The target is a YlbF family regulator from Staphylococcus aureus, and the chain used here may be just one domain of it. Its site is an extended, largely helical surface, where hydrophobic side chains lie among polar and charged ones.

Target sequence: MDTIKTYQQIEAQIHQNQTIKTKMDMLKKHQKQAVNFQNYGKQNALEQSEHTIQSIEAEINTLPIVEQFQTSQYEANQLLKMFVSTMETRLNDHNKAKHSD

The starting binder, an 85-residue miniprotein: NNMTPLEKQKQFLKGLTKKVKNTKKLIIEAGFLDDEIDSLISSAISTAKSTPKNPKDQFEVQPGVVELIKLLSELASKVLDKIDS

Predicted starting complex, target first:
């Protein structure tokens, strides 16, 4: 099944992407700054950091490879749900037939 | 949309664990539990309950999602074979 292969290939491509790495490093730095501003009650600096964080997140989320990753993760989860739901449905039907009067 | 992708995945895996435990009850009721099926169930539950330790970023594949696909596909195959026998 190609779902696993696609999921692993996209993850590898993201982790090799220097633009994403740079933006993630910037995001982490601003998140740490925001925690410090909050702890010291610096409300104006906190708001500015939160705006910057949101801007970086938006830049990352517009990248096509990031959208592909989110889709592949959703598909992997749907596959897990399918296996379990199939077993539940078939077992319930089987057990019902086994106990019919 | 207030949850991060990591938080959403943790919630999904917690729900999946509950469904796998319910599936085990149904397998026992059917009389289909054997050593192979029991081992697959235990491995699937253990893998699903694993907490990623401090992921480096939001794009890290959850540890064990690939393994869960393999375990649950094999479990489903064996369970369906028993039903169809």
């Amino acid at each position: 099944m190609d779902t696993i292969k696609t999921y692993q290939q996209i993850e590898a491509q993201i982790h090799q992407n220097q633009t994403i790495k740079t933006k993630m490093d910037m995001l982490k730095k601003h998140q740490k700054q925001a925690v410090n501003f909050q702890n010291y009650g610096k409300q104006n600096a906190l708001e500015q950091s939160e705006h910057t964080i949101q801007s970086i997140e938006a830049e990352i989320n517009t990248l096509p490879i990031v959208e592909q990753f989110q889709t592949s993760q959703y598909e992997a989860n749907q596959l897990l749900k399918m296996f379990v739901s199939t077993m539940e449905t078939r077992l319930n039907d089987h057990n019902k037939a086994k106990h019919s009067d | 949309n207030n949850m991060t992708p990591l938080e959403k995945q943790k919630q999904f895996l917690k729900g999946l664990t509950k469904k796998v435990k319910n599936t085990k009850k149904l397998i026992i009721e059917a009389g289909f539990l054997d050593d192979e099926i029991d081992s697959l169930i235990s491995s699937a539950i253990s893998t699903a309950k694993s907490t990623p330790k401090n992921p480096k970023d939001q794009f890290e594949v959850q540890p064990g999602v690939v393994e869960l696909i393999k375990l649950l596909s094999e479990l489903a195959s064996k369970v369906l074979d028993k039903i169809d026998s």

Every structure here is computed, and every statement about binding is inferred from those structures, with nothing measured.

The binder engages mainly through helices 1 and 3. In helix 1, F12, L16, T23 and L26 follow the target from N77 to N95. Helix 3 starts with F59 among target I14, I20, M24, I60, V66 and F69, then runs past target L80, F83 and M87 to a salt bridge between binder D84 and target R90. Each mutant is compared with the parent sequence, meaning the best design so far, and replacements always refer to the binder.

A76L may leave the binder about as potent at binding the target as the parent sequence. The alanine in helix 3 lies against target F83 and M87, and leucine keeps both while reaching T86. There seems to be room for a larger side chain, but little reward for filling it, so alanine stays.

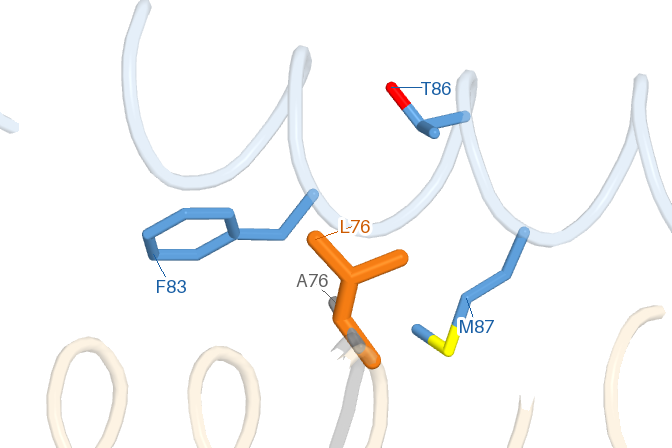
A76L beside target F83, T86 and M87, with the old side chain in gray, the new one in orange and target residues in blue. In every panel, a dashed line is a polar contact in that particular model; the text counts only contacts that most of the models share.

Per the model, S39D probably leaves recognition of the target intact. This position is in helix 2, where neither serine nor aspartate makes a lasting contact with the target. The added charge presumably has nothing to act on, and it is not kept.

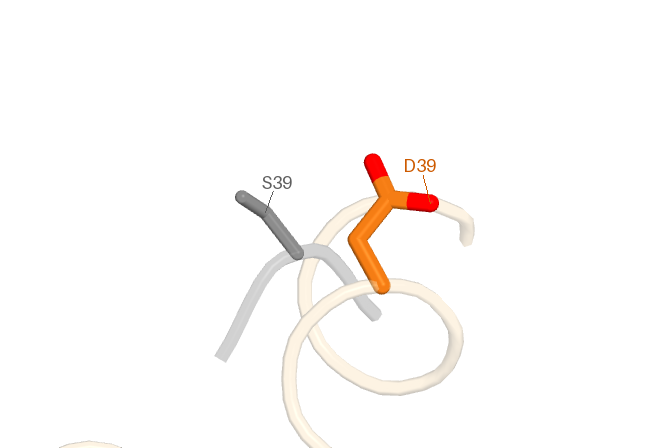
S39D, with no target residue near enough to draw.

Relative to the parent sequence, L68Q makes the predicted interaction neither stronger nor weaker. Glutamine rests against target L80 just as the helix 3 leucine does, and binder Q9 picks up a contact with target Q73. The methylenes of glutamine may be enough for this modest hydrophobic contact. Leucine remains.

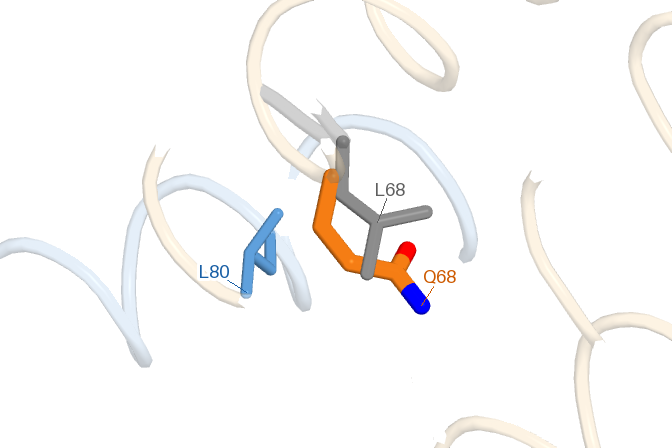
L68Q next to target L80.

Predicted affinity for the Q9N mutant stays about the same. Q9, in helix 1, hydrogen bonds to target N77, whereas asparagine, a methylene shorter, only grazes N77 and Q73. The backbone hydrogen bond from binder V61 to target E11 also goes. Neither bond appears decisive in this setting, and the parent sequence is unchanged.

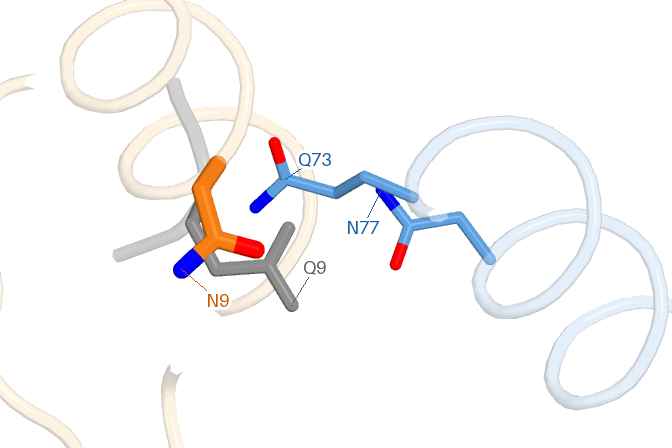
Q9N with target Q73 and N77.

Together, A76L and D84N may yield a binder of much the same potency as the parent sequence. L76 again adds target T86, while neutralizing D84, at the end of helix 3, gives up the salt bridge with target R90. Elsewhere, binder V66 meets target Y7 and binder K70 meets target I4. Since A76L alone makes no clear difference, the salt bridge looks dispensable, perhaps because water competes for such charges. Neither replacement is adopted.

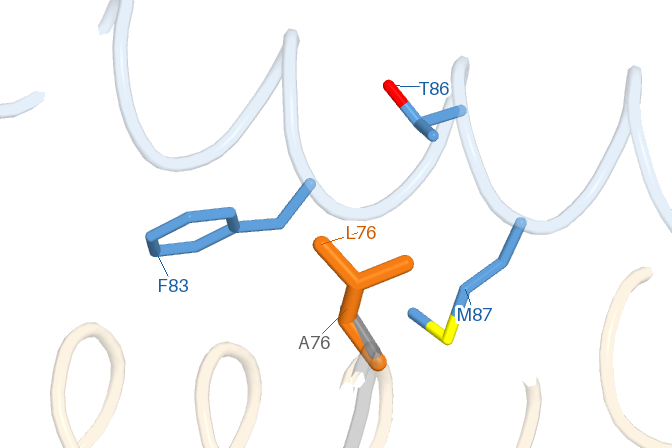
A76L in the double mutant, with target F83, T86 and M87.

K56L probably preserves recognition of the target, according to the model. In the loop before helix 3, K56 hydrogen bonds through backbone to target K28. Leucine exchanges that bond for side-chain contact with target M24, L27, K28 and Q31. The broader contact may simply offset the lost bond, and lysine is retained.

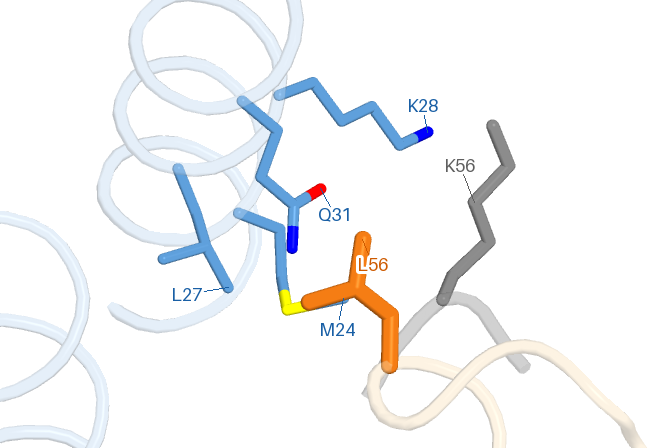
K56L with target M24, L27, K28 and Q31, the old binder superposed on the new pose.

With V79M, the modelled interaction is neither stronger nor weaker than that of the parent sequence. The helix 3 valine touches target M87 and L91, but methionine, although longer, holds only M87. Binder Q9 gains target Q73, while binder V61 loses target Y7 and its bond to E11. Extra length evidently brings no benefit in this flexible form, so it is not carried forward.

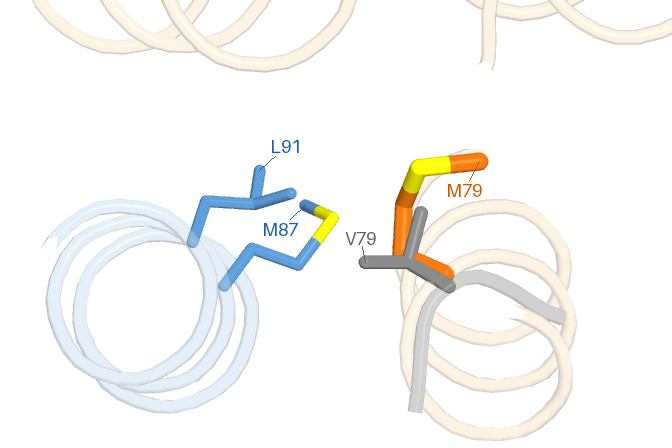
V79M with target M87 and L91.

Predicted affinity for the mutant combining L16M and A30E is essentially unchanged. Both lie in helix 1. M16 adds target V84 to the existing L80 contact. E30, where alanine hardly reached the target, lies against L91 and N95, hydrogen bonds to H94 and N95, and forms a salt bridge with K98.

However, binder K19 and N22 lose their polar links to target E88, binder L26 loses target N92, and binder E60 comes close to the like charge of target E11. Gains and losses plausibly cancel, and the parent sequence stands.

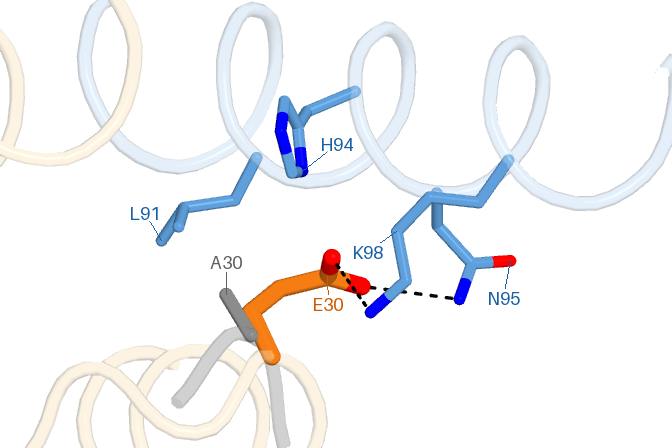
A30E with target L91, H94, N95 and K98.

Q62V with V79I may render the binder more potent at binding the target than the parent sequence. Near the start of helix 3, Q62 only brushes target Y7 and Q73, whereas valine settles against Y7, Q8, E11 and F69. I79 keeps the same target partners as valine, M87 and L91. Binder Q9 gains a hydrogen bond to target Q73, while binder N22, F59 and V61 lose their contacts with target E88, I60 and Y7, respectively.

The contacts point to position 62, where a compact hydrophobic group can nestle against aromatic rings, but this mutant cannot separate the two replacements. Both enter the parent sequence.

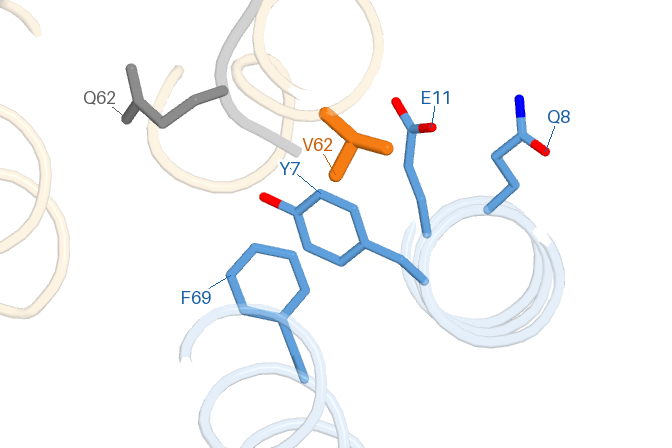
Q62V with target Y7, Q8, E11 and F69, the old binder superposed on the new pose.

Per the model, V62T probably impairs recognition of the target. Threonine has nearly the shape of valine, with a hydroxyl in place of one methyl, yet it loses target Q8, E11 and F69 and only skims Y7. The likely reason is the cost of burying a hydroxyl without a good partner. Valine stays.

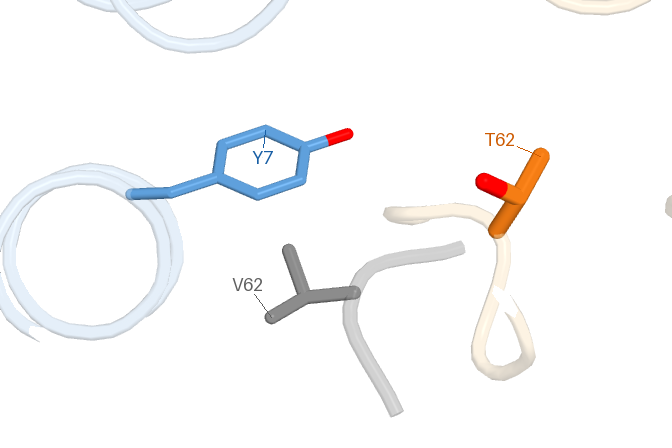
V62T with target Y7, the old binder superposed on the new pose.

Relative to the parent sequence, L68R weakens the predicted interaction. Arginine still lies against target L80, binder Q9 loses its hydrogen bond to target Q73, and binder F59 regains target I60. These small shifts do not clearly explain the result. Glutamine was tolerated here in the earlier parent, so charge or bulk is a likelier problem than polarity itself. Leucine is kept.

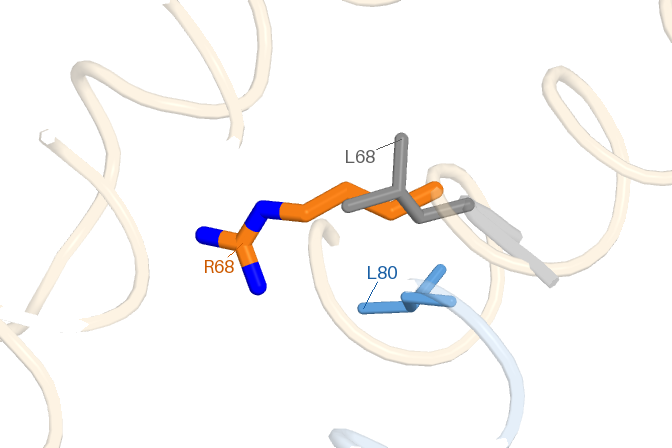
L68R next to target L80.

Predicted affinity for the mutant carrying F59H and S73Q goes down. Phenylalanine sits against target I14, V66 and F69, while the smaller, more polar histidine keeps only a contact with I60. Binder V62 also comes away from target Y7, E11 and F69. Further along helix 3, Q73 touches target F83 as serine did. The disruption centers on position 59, though a contribution from S73Q cannot be excluded, and neither is retained.

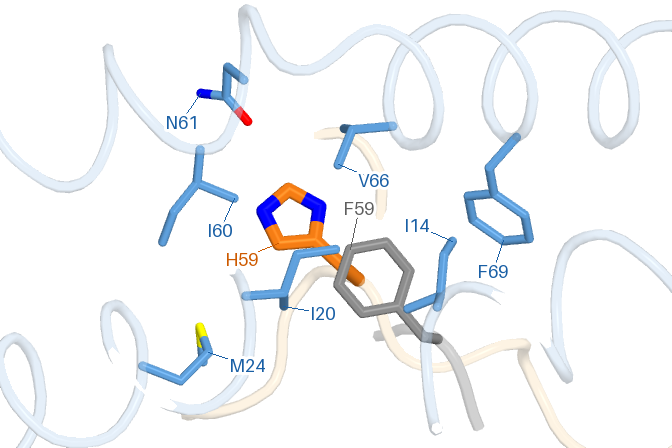
F59H with target I14, I20, M24, I60, N61, V66 and F69.

E29Q combined with V62W may make the binder less potent than the parent sequence. In helix 1, E29 touches target N95 and hydrogen bonds through backbone to K98, but glutamine makes only glancing contact with either. Tryptophan loses valine's seat among target Y7, Q8, E11 and F69, and neighboring binder V61 takes up Y7 and E11. The indole is probably too large for that space, although either replacement could account for the loss. Both are dropped.

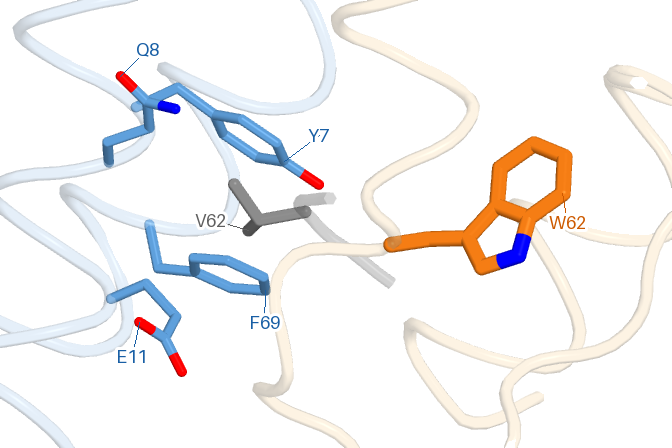
V62W with target Y7, Q8, E11 and F69.

The model suggests that F59V impairs recognition of the target. Of phenylalanine's target partners I14, V66 and F69, valine reaches only V66, and binder V62 loses target F69 as well. This single replacement shows that hydrophobicity is not enough at 59. Taken with the histidine mutant, it suggests a need for a large nonpolar side chain, which may also help seat V62. Phenylalanine remains.

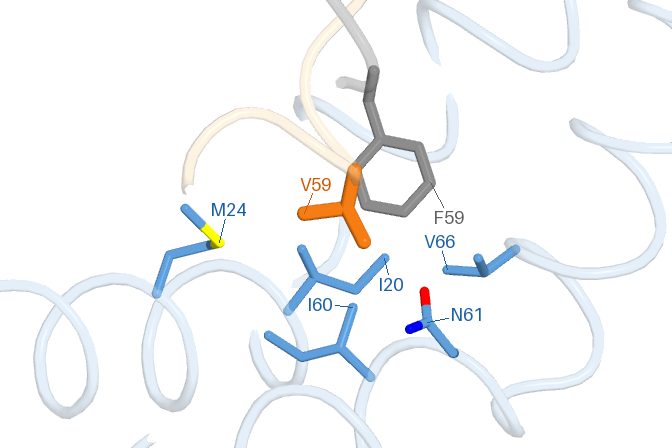
F59V with target I20, M24, I60, N61 and V66, the old binder superposed on the new pose.

V62R makes the computed interaction weaker than in the parent sequence. Arginine holds no persistent target contact, so all of valine's packing is lost and no salt bridge with target E11 takes its place. Along with glutamine, threonine and tryptophan, it argues that this spot prefers something both small and nonpolar. Valine is again retained.

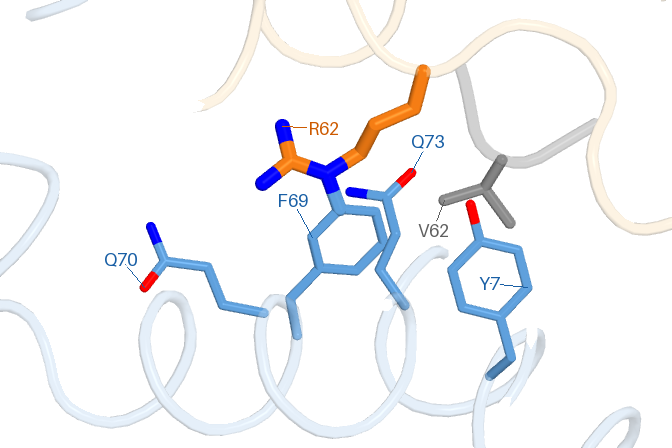
V62R with target Y7, F69, Q70 and Q73, the old binder superposed on the new pose.

Predicted affinity for the K70E mutant goes up. Neither lysine nor glutamate at this helix 3 position is in sustained contact with the target. The differences lie elsewhere: binder P5 meets target N61, binder D57 forms a salt bridge with target K28, and binder L72 loses target V84. Reversing the charge might alter the overall electrostatics or shift the pose, but the contacts do not establish a mechanism. K70E joins the parent sequence.

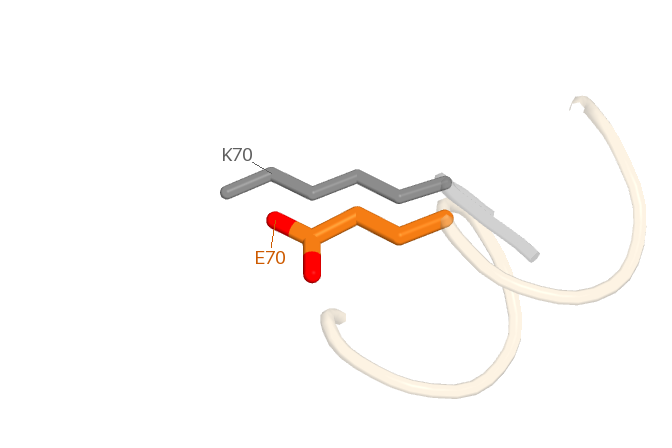
K70E, with no target residue near enough to draw.

L72D together with I79Y may render the binder far less potent than the parent sequence. L72 lies against target F83, and I79 against target M87 and L91, but the mutant cannot be placed on the target reliably enough to assign new contacts. A carboxylate on this hydrophobic face would be costly to bury, and tyrosine may crowd a position where valine, methionine and isoleucine all fit. Either could be responsible, and neither is kept.

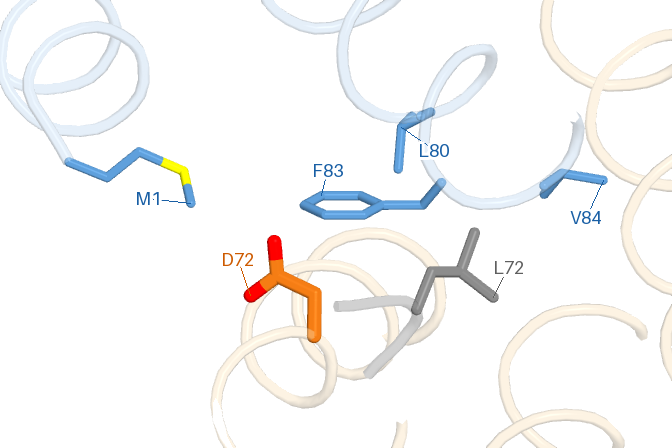
L72D with target M1, L80, F83 and V84, the mutant superposed on the parent's pose.

Per the model, V61K probably impairs recognition of the target severely. Early in helix 3, valine is only in marginal contact with target Y7 and Q73, and lysine has no stable partner. Binder P5 and Q58 both lose target N61, and the salt bridge from binder D57 to target K28 breaks. Binder F59 gains a backbone hydrogen bond to target H15, and binder L72 regains target V84. The local contacts hardly explain so large a drop, but valine may help position this end of the binder. It stays.

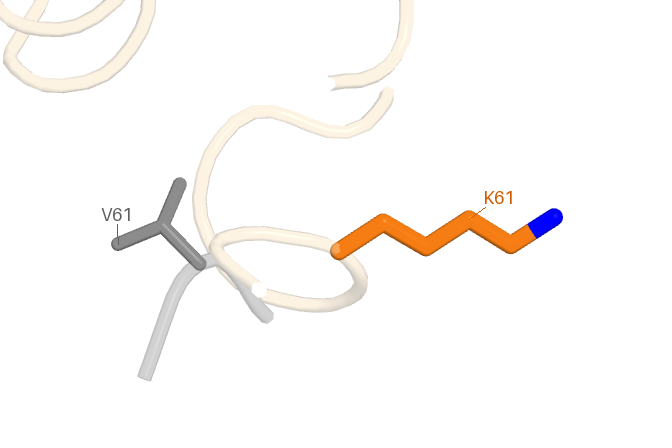
V61K, the old binder superposed on the new pose, with no target residue near enough to draw.

The best design overall carries Q62V, K70E and V79I. It is predicted to bind far better than the starting binder, and its interface is modelled with confidence.

Final sequence: NNMTPLEKQKQFLKGLTKKVKNTKKLIIEAGFLDDEIDSLISSAISTAKSTPKNPKDQFEVVPGVVELIELLSELASKILDKIDS

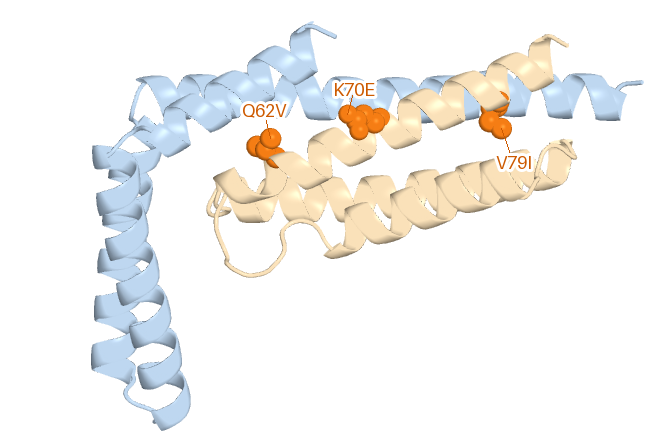
The final complex, with the target in pale blue, the binder in pale orange and side chains that differ from the start as orange spheres.

For this target, the predictions favor a large nonpolar side chain, phenylalanine, at binder position 59, facing target I14, M24, I60, V66 and F69. They favor a small nonpolar one, valine, at 62, against target Y7, E11 and F69, with valine also preserved at 61. Binder L68, I69, L72, A76 and I79 continue the hydrophobic face along target L80, F83, M87 and L91, supported by binder F12, L16 and L26, although several of these were never varied. Glutamate is preferred to lysine at 70, for reasons that remain unclear.

The predictions disfavor shrinking 59, placing polar or bulky groups at 62, introducing lysine at 61 or arginine at 68, and combining aspartate at 72 with tyrosine at 79. Adding or removing peripheral contacts, as at binder positions 9, 30, 56 and 84, makes little predicted difference, so the fit of the hydrophobic side chains deserves attention first.